# Reading a minibinder's interface with an ArsR-type helix-turn-helix protein

The starting design is a 90-residue minibinder that lays its helix 4 across an HTH ArsR-type domain-containing protein from Actinomycetes. The target sequence may represent just one domain of that protein. Every structure and binding effect described here is a computed prediction, with no laboratory measurement behind it.

Target sequence: MTLTRAERIELLQAVADPVRWAVLEELADTTKCVCDIRKRVPVPANLLSYHLKVLRDTGLVTATRRGRWIDYALADDARRLMHAALPGGPAEGPA

Starting design: SNPNIVPGIINGDPVAVVDMKKGELYVDKELYKELSEEEKEELKRQVKEQSGFSSETIDKMFKDAKPIESIDDDILEYAQIKYSMLKEQQ

Predicted starting complex, target first:
């Protein structure tokens, strides 16, 4: 997957928000429901929902249904995407 | 600050989500079947208090309830976040 300059900037903008940064930290090594995320990121519902949507839409976070619950996790390639987005960072490979 | 999405809570569990814009109720069908009539009436009271809908409208919404699996992910996520905020206030 090849990232354009615009896509790299969009990824960095997604990460560079204090709330989104905190959410990414909570998901760094484990899947969490929204209740567990909110223990460390206690913001109003509409604000957290907005930030989770930004993270999903940029491909950094996945949401998976488990009955009436939603579990959040870092996308499998989230770390690679963030590294590839950095100025002068590693170019994406053929695979 | 009144989003159109409201969780319904029984015994501390989010058993339902109301989309007030569409006038639709989504329920976890297995949990809803297990609710007593008193618990179902409590759920209706929560919806009425938060929505301002008439009792007739609320009765129709419950009669026409949809499975929670059919709700959009964005809407369910918002409801889950709002549920967690309300739970922390208690």
């Amino acid at each position: 997957m090849t990232l354009t300059r615009a896509e790299r900037i969009e990824l960095l903008q997604a990460v560079a928000d204090p709330v989104r940064w905190a959410v990414l930290e909570e998901l760094a090594d484990t899947t969490k429901c929204v209740c567990d995320i909110r223990k460390r990121v206690p913001v109003p519902a509409n604000l957290l929902s907005y930030h989770l949507k930004v993270l999903r839409d940029t491909g950094l976070v996945t949401a998976t249904r488990r009955g009436r619950w939603i579990d959040y996790a870092l996308a499998d390639d989230a770390r690679r995407l963030m590294h590839a987005a950095l100025p002068g960072g590693p170019a994406e490979g053929p695979a | 600050s009144n989003p159109n999405i409201v969780p319904g809570i029984i015994n501390g569990d989010p058993v339902a989500v109301v989309d007030m814009k569409k006038g639709e109720l989504y329920v976890d069908k297995e949990l809803y079947k297990e609710l007593s009539e008193e618990e179902k009436e409590e759920l209706k009271r929560q919806v009425k208090e938060q929505s301002g809908f008439s009792s007739e409208t609320i009765d129709k919404m419950f009669k026409d309830a949809k499975p929670i699996e059919s709700i959009d992910d964005d809407i369910l996520e918002y409801a889950q976040i709002k549920y967690s905020m309300l739970k922390e206030q208690q």

On the binder's helix 4, D73 and D74 form salt bridges with target R65 and R56, while E77 reaches target R56 and Y72. Further along, binder Y78, I81, S84 and M85 rest on the target's helices, and Q80 meets target R68 and W69. The binder loop before this helix hydrogen-bonds to target R65 through its backbone, and binder P14, D28 and L31 gather around target R68.

Each round makes one or more substitutions in the template, meaning the best design so far, and is judged against it.

## The end of helix 4 and the flank at helix 1

Is predicted binding up, down or flat after S84->Q? Up. Binder S84 packs against target C35 and hydrogen-bonds to R38. Glutamine gives up that bond but lies against target C35, R38 and K39, while binder Y78 loses touch with target S49. The longer polar side chain probably gains by covering more of this charged surface. Q84 joins the template.

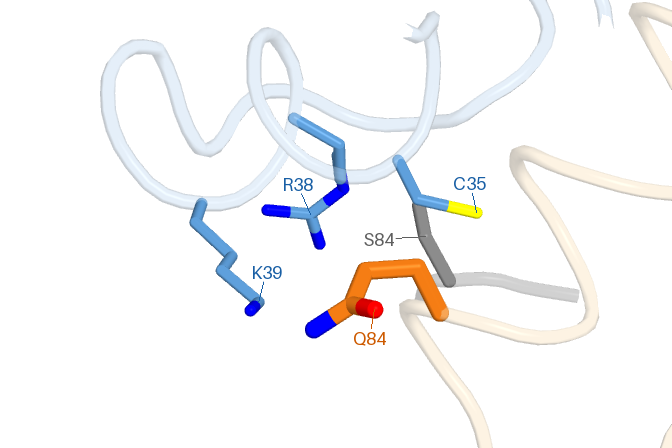
S84->Q beside target C35, R38 and K39, with the old side chain in gray, the new one in orange and target residues in blue. Dashes in these pictures mark polar contacts in a single prediction; the text counts only contacts that most of the models share.

Could L31->M + M85->V cost the binder some of its grip? No, the modelled grip stays about as before. In binder helix 1, methionine leans on target R68 just as leucine does. In helix 4, M85 covers target R38, P44 and A45, whereas the shorter valine reaches only R38. Both positions stay nonpolar, which may be why the pair is tolerated. The template is unchanged.

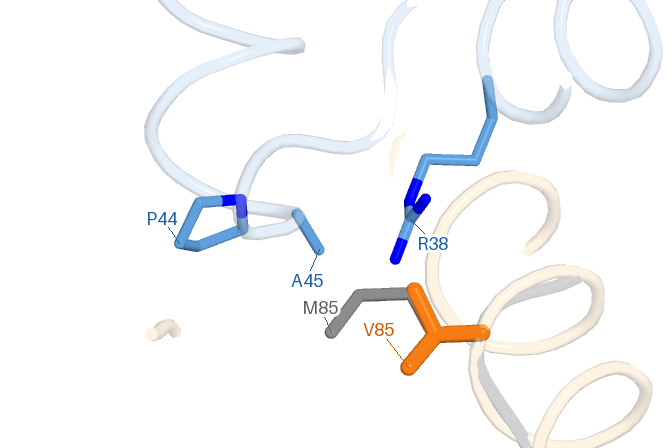
M85->V with target R38, P44 and A45.

Suppose Q84->Y is swapped in: is that an upgrade? No, a predicted downgrade. Glutamine fits along target C35, R38 and K39, but the tyrosine variant yields no reliable pose to inspect. Since glutamine beats both serine and tyrosine, this spot seems to suit reach with flexibility better than a rigid ring. Q84 stays.

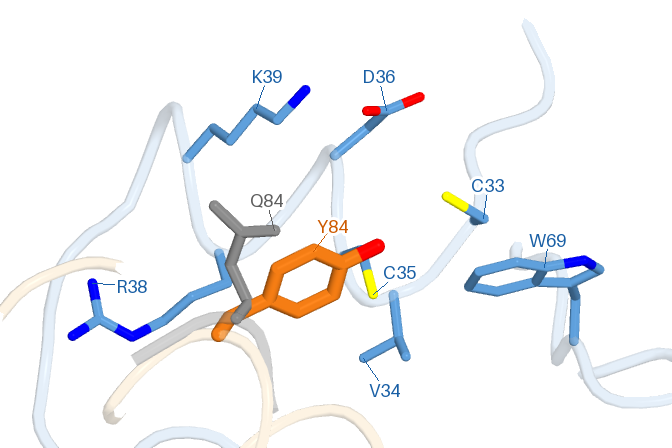
Q84->Y laid onto the earlier design's pose, near target C35, R38, K39 and W69.

## Around the target's arginines

Does the binder attach better after L31->D + D74->Q? No, it is predicted to attach far less well. In the template, binder L31 packs on target R68, and D74 at the start of helix 4 pairs with target R56. The variant cannot be placed with confidence. Neutral glutamine cannot keep the salt bridge, and aspartate puts a charge where a nonpolar side chain sits, so either could be responsible. Neither is kept.

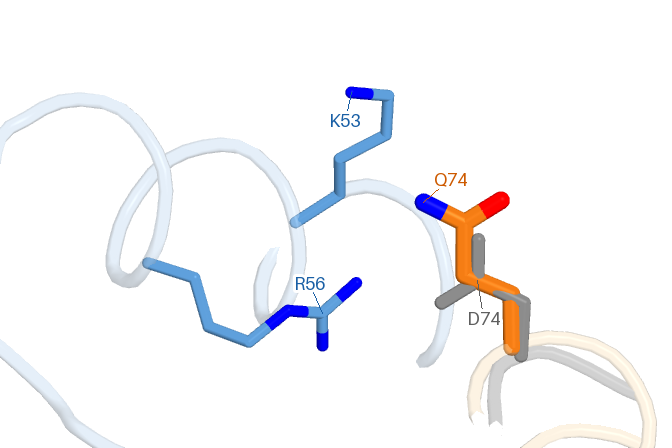
D74->Q with target K53 and R56.

Is the I71->W variant likely to gain or lose affinity? Likely to lose a great deal, by the prediction. Binder I71 lies in the loop before helix 4 and holds target R65 through a backbone hydrogen bond. Tryptophan has the same backbone atoms, yet no dependable pose emerges. Its bulk may distort the loop that presents them, and the template keeps I71.

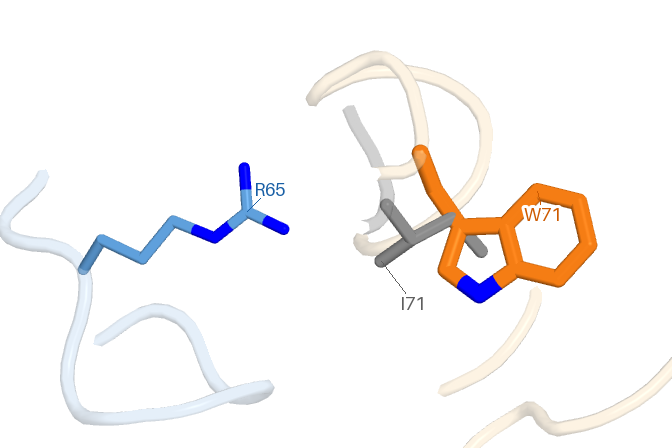
I71->W with target R65.

After M85->R, does computed binding go up, go down or stay flat? Down, sharply. Binder M85 spreads over target R38, P44 and A45, and the arginine variant has no trustworthy placement. A positive charge beside R38, on an otherwise nonpolar patch, is a plausible cause that also fits the tolerance for valine. M85 remains.

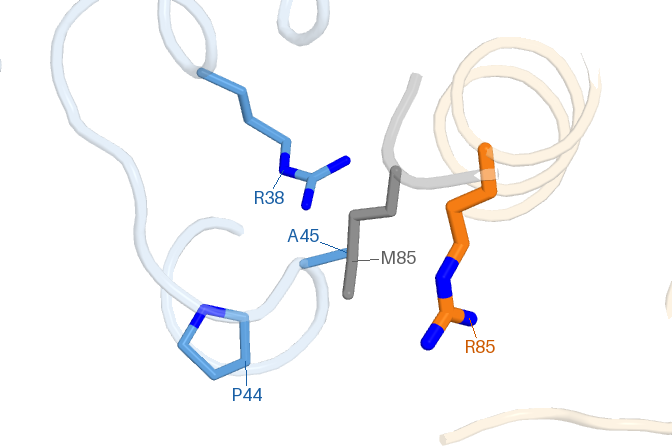
M85->R with target R38, P44 and A45.

Could L31->A loosen the binder's hold? No, the predicted hold is much the same. Alanine only grazes target R68 where leucine packs against it, and binder P14 loses its backbone hydrogen bond to that arginine. Together with the methionine result, this suggests that packing from position 31 adds little, though it does not show that aspartate is harmless there. The template keeps leucine.

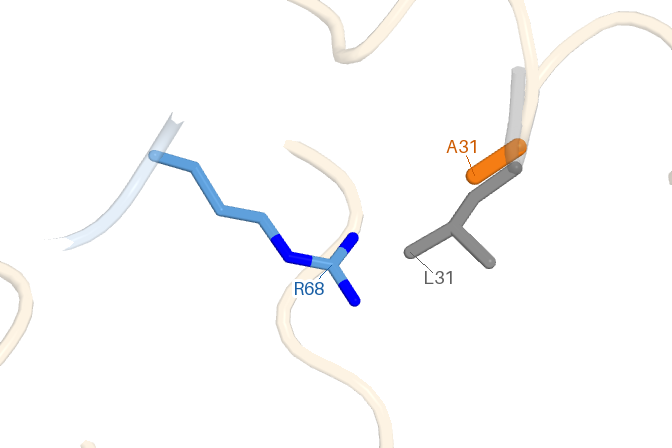
L31->A with target R68.

Would swapping in E69->R be an upgrade? No, it is a large downgrade in the prediction. Binder E69, in the loop before helix 4, only brushes target R65 in the template, so direct contacts do not explain the result. The variant's pose is uncertain. Turning a negative charge positive near an arginine-rich surface may create repulsion. E69 stays.

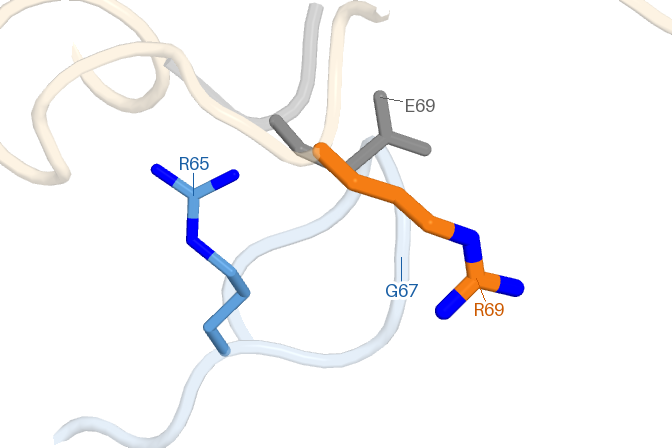
E69->R with target R65 and G67.

## Along the face of helix 4

Does E77->Q + M85->Y help the binder attach? No, modelled attachment is far weaker. Binder E77 forms a salt bridge with target R56 and both packs on and hydrogen-bonds to Y72, while binder M85 covers target R38, P44 and A45. No convincing pose is found for the variant. Glutamine removes the charge and tyrosine adds bulk, but their effects cannot be separated. Both are dropped.

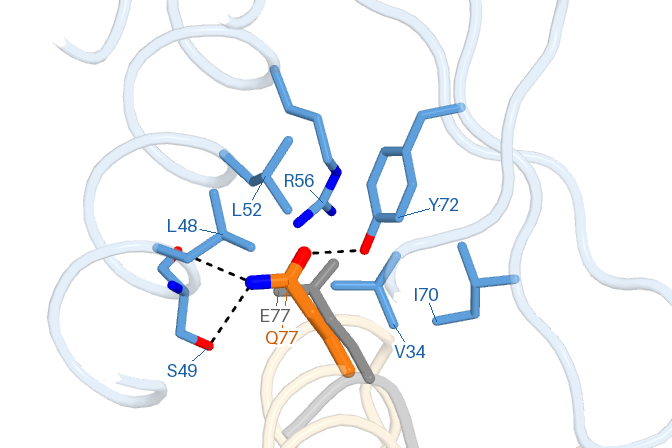
E77->Q amid target V34, S49, L52, R56, I70 and Y72.

Should Q80->N be expected to gain or lose affinity? To gain, and by a large predicted margin. Binder Q80 packs on target V34 and W69 and hydrogen-bonds to the backbone of R68. Asparagine, one carbon shorter, keeps all of this, touches target C35 and adds a hydrogen bond to the backbone of I70. Binder E77 also settles against target V34 and I70, although binder I81 leaves target S49. The shorter amide appears to match the target's exposed backbone better and let the helix sit more snugly. N80 enters the template alongside Q84.

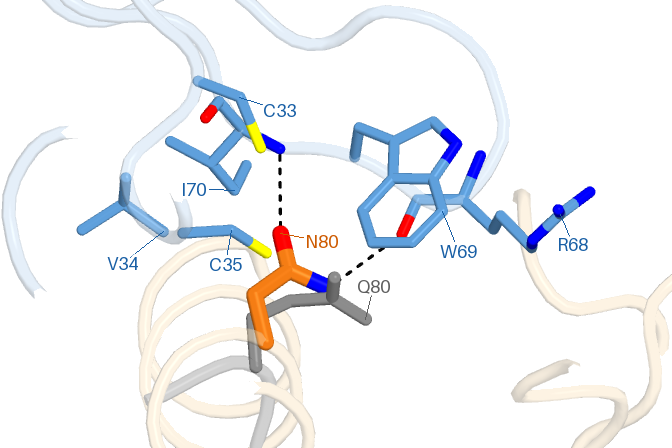
Q80->N with target V34, C35, R68, W69 and I70.

Up, down or flat: where does Y78->I leave predicted binding? Flat. Binder Y78 rests on target A45 and N46, while isoleucine retains only A45. Next door, binder E77 gains a hydrogen bond to target S49 and loses its packing on I70. These small changes may offset one another, and the template keeps tyrosine.

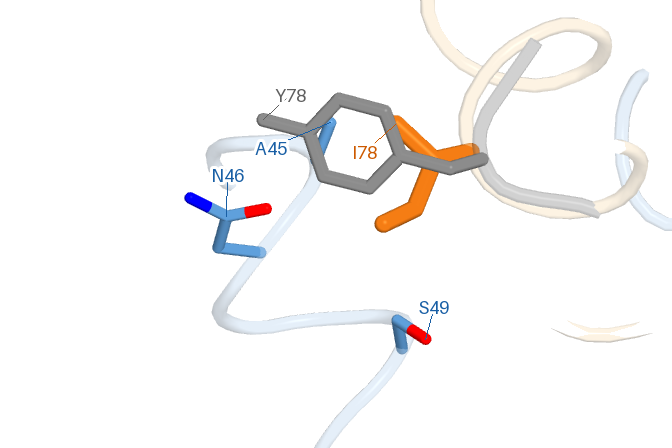
Y78->I with target A45, N46 and S49.

Could E88->W cost the binder some grip? Yes, the computed grip loosens greatly. Near the end of helix 4, binder E88 forms a salt bridge with target R38. Tryptophan cannot supply that charge, and the variant is not reliably placed. Either the missing charge or the large ring could account for the loss. The substitution is set aside.

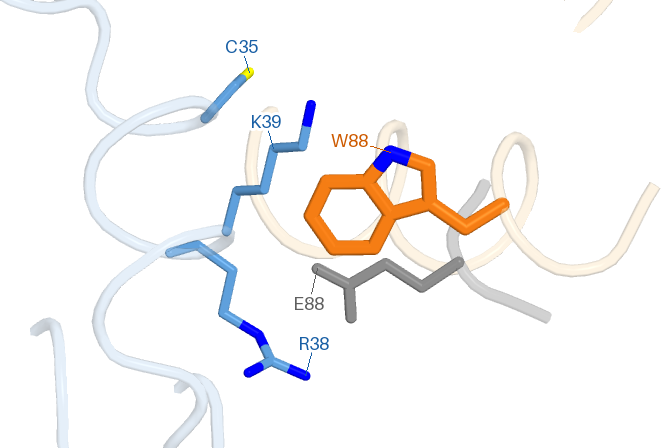
E88->W laid onto the earlier design's pose, with target C35, R38 and K39.

Suppose E88->M goes in instead: is that an upgrade? No, a steep predicted downgrade, again without a credible pose. Methionine is flexible and close to glutamate in size, so bulk is an unlikely explanation. What both replacements lack is the negative charge that pairs with target R38, which points to that salt bridge as important. E88 stays.

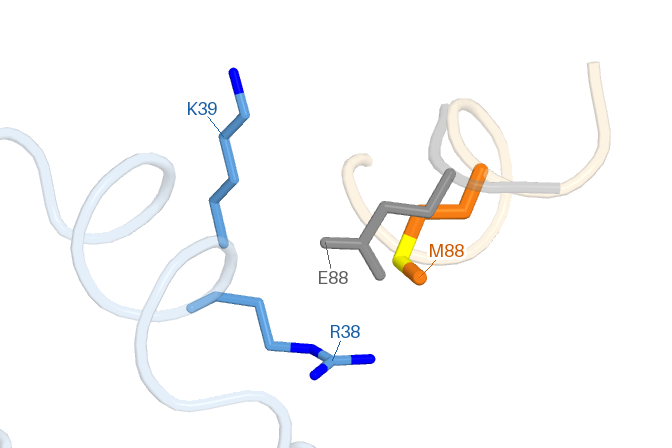
E88->M with target R38 and K39.

## Strand 2, the loop and their helical neighbors

Does the binder attach better with P14->L + K82->L? Yes, it is predicted to attach better. In binder strand 2, L14 makes the same contacts as proline, a backbone hydrogen bond to target R68 and packing on W69. In helix 4, position 82 barely reaches target A45 as either lysine or leucine. The contacts do not explain the gain, and neither substitution can be credited alone. Both are carried into the template.

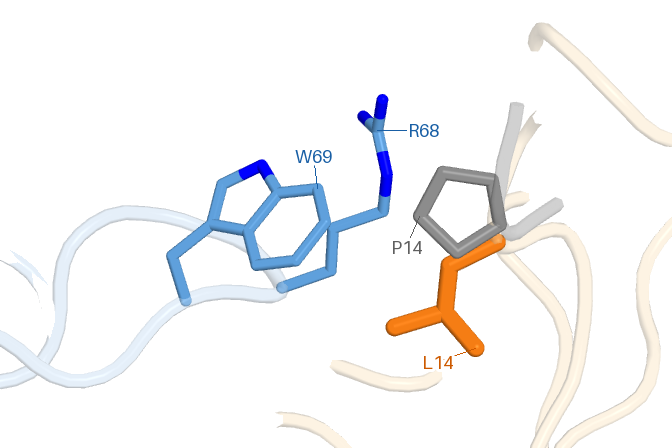
P14->L with target R68 and W69.

Is K40->R + Y78->I likely to gain or lose affinity? Likely to lose heavily, according to the model. Position 40, in binder helix 2, has no lasting target contact as either residue. In this template, binder Y78 packs on target A45, N46 and S49 and hydrogen-bonds to N46, whereas isoleucine makes no stable contact. Binder E77 also loses target I70, though binder E69 gains a backbone hydrogen bond to target R65.

Y78->I alone is neutral on the earlier template. Tyrosine may matter more now that it is more fully engaged, or R40 may act indirectly. Neither substitution is kept.

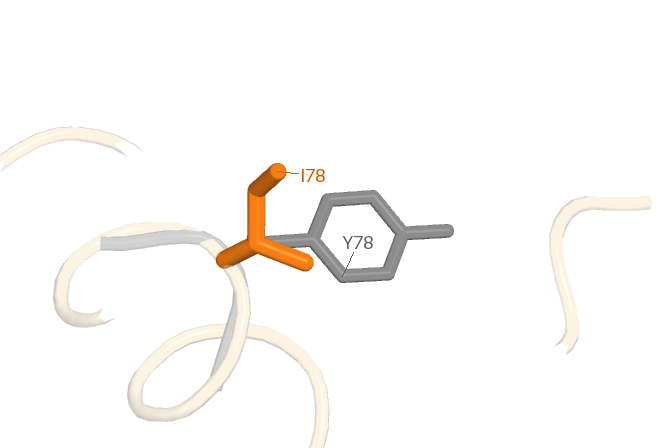
Y78->I with the old binder laid onto the new pose, where no target residue is close enough to draw.

Is computed binding up, down or flat after E69->D + E77->Y? Far down. In the binder loop, E69 barely meets target R65, and aspartate only skims R65 and G67. Binder E77 packs on target V34, I70 and Y72, bridges to R56 and hydrogen-bonds to Y72, while tyrosine merely brushes S49, I70 and Y72. Binder I68 also loses its backbone bond to target R65, and binder D73 and I81 come away from target I70 and L48, respectively. Position 77 looks the likelier cause, but it is not tested alone. The template stands.

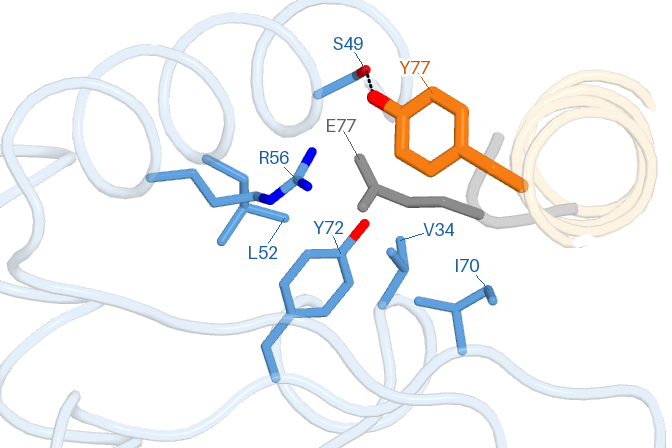
E77->Y with target V34, S49, L52, R56, I70 and Y72.

## The whole interface

The best design overall carries P14->L + Q80->N + K82->L + S84->Q. It is predicted to bind far better than the starting design, and its interface is modelled with confidence.

Final design: SNPNIVPGIINGDLVAVVDMKKGELYVDKELYKELSEEEKEELKRQVKEQSGFSSETIDKMFKDAKPIESIDDDILEYANILYQMLKEQQ

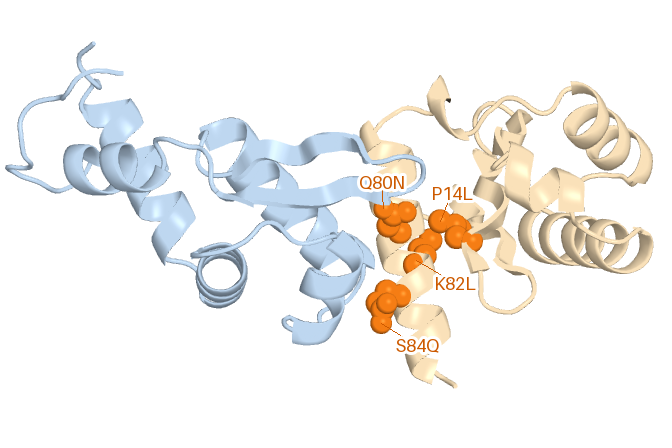
The final complex, with the target in pale blue, the binder in pale orange and side chains that differ from the start as orange spheres.

The predictions favor a binder whose helix 4 meets the target's arginines with acidic side chains: D73 for R65, D74 and E77 for R56, and E88 for R38. The evidence is most direct for E88, since D74 and E77 change only in paired substitutions and D73 is untested. Binder D13 and D28 extend the pattern at target R68.

Among these charges, the models prefer a short amide at binder position 80 to meet the backbone of target R68 and I70, and a longer, flexible amide at 84 to lie along target C35, R38 and K39. Binder L76, I81 and M85 supply nonpolar packing, Y78 covers target A45, N46 and S49, and the backbone of I68 and I71 holds target R65. Leucines at binder positions 14 and 82 are favored as a pair, while position 31 accepts nonpolar side chains of different sizes.

The predictions argue against arginine at binder positions 69 and 85, large rings at 71 and 84, and nonpolar replacements at 88. Less certainly, they warn against giving up the acids at 74 and 77, or the tyrosine at 78 once it is fully engaged.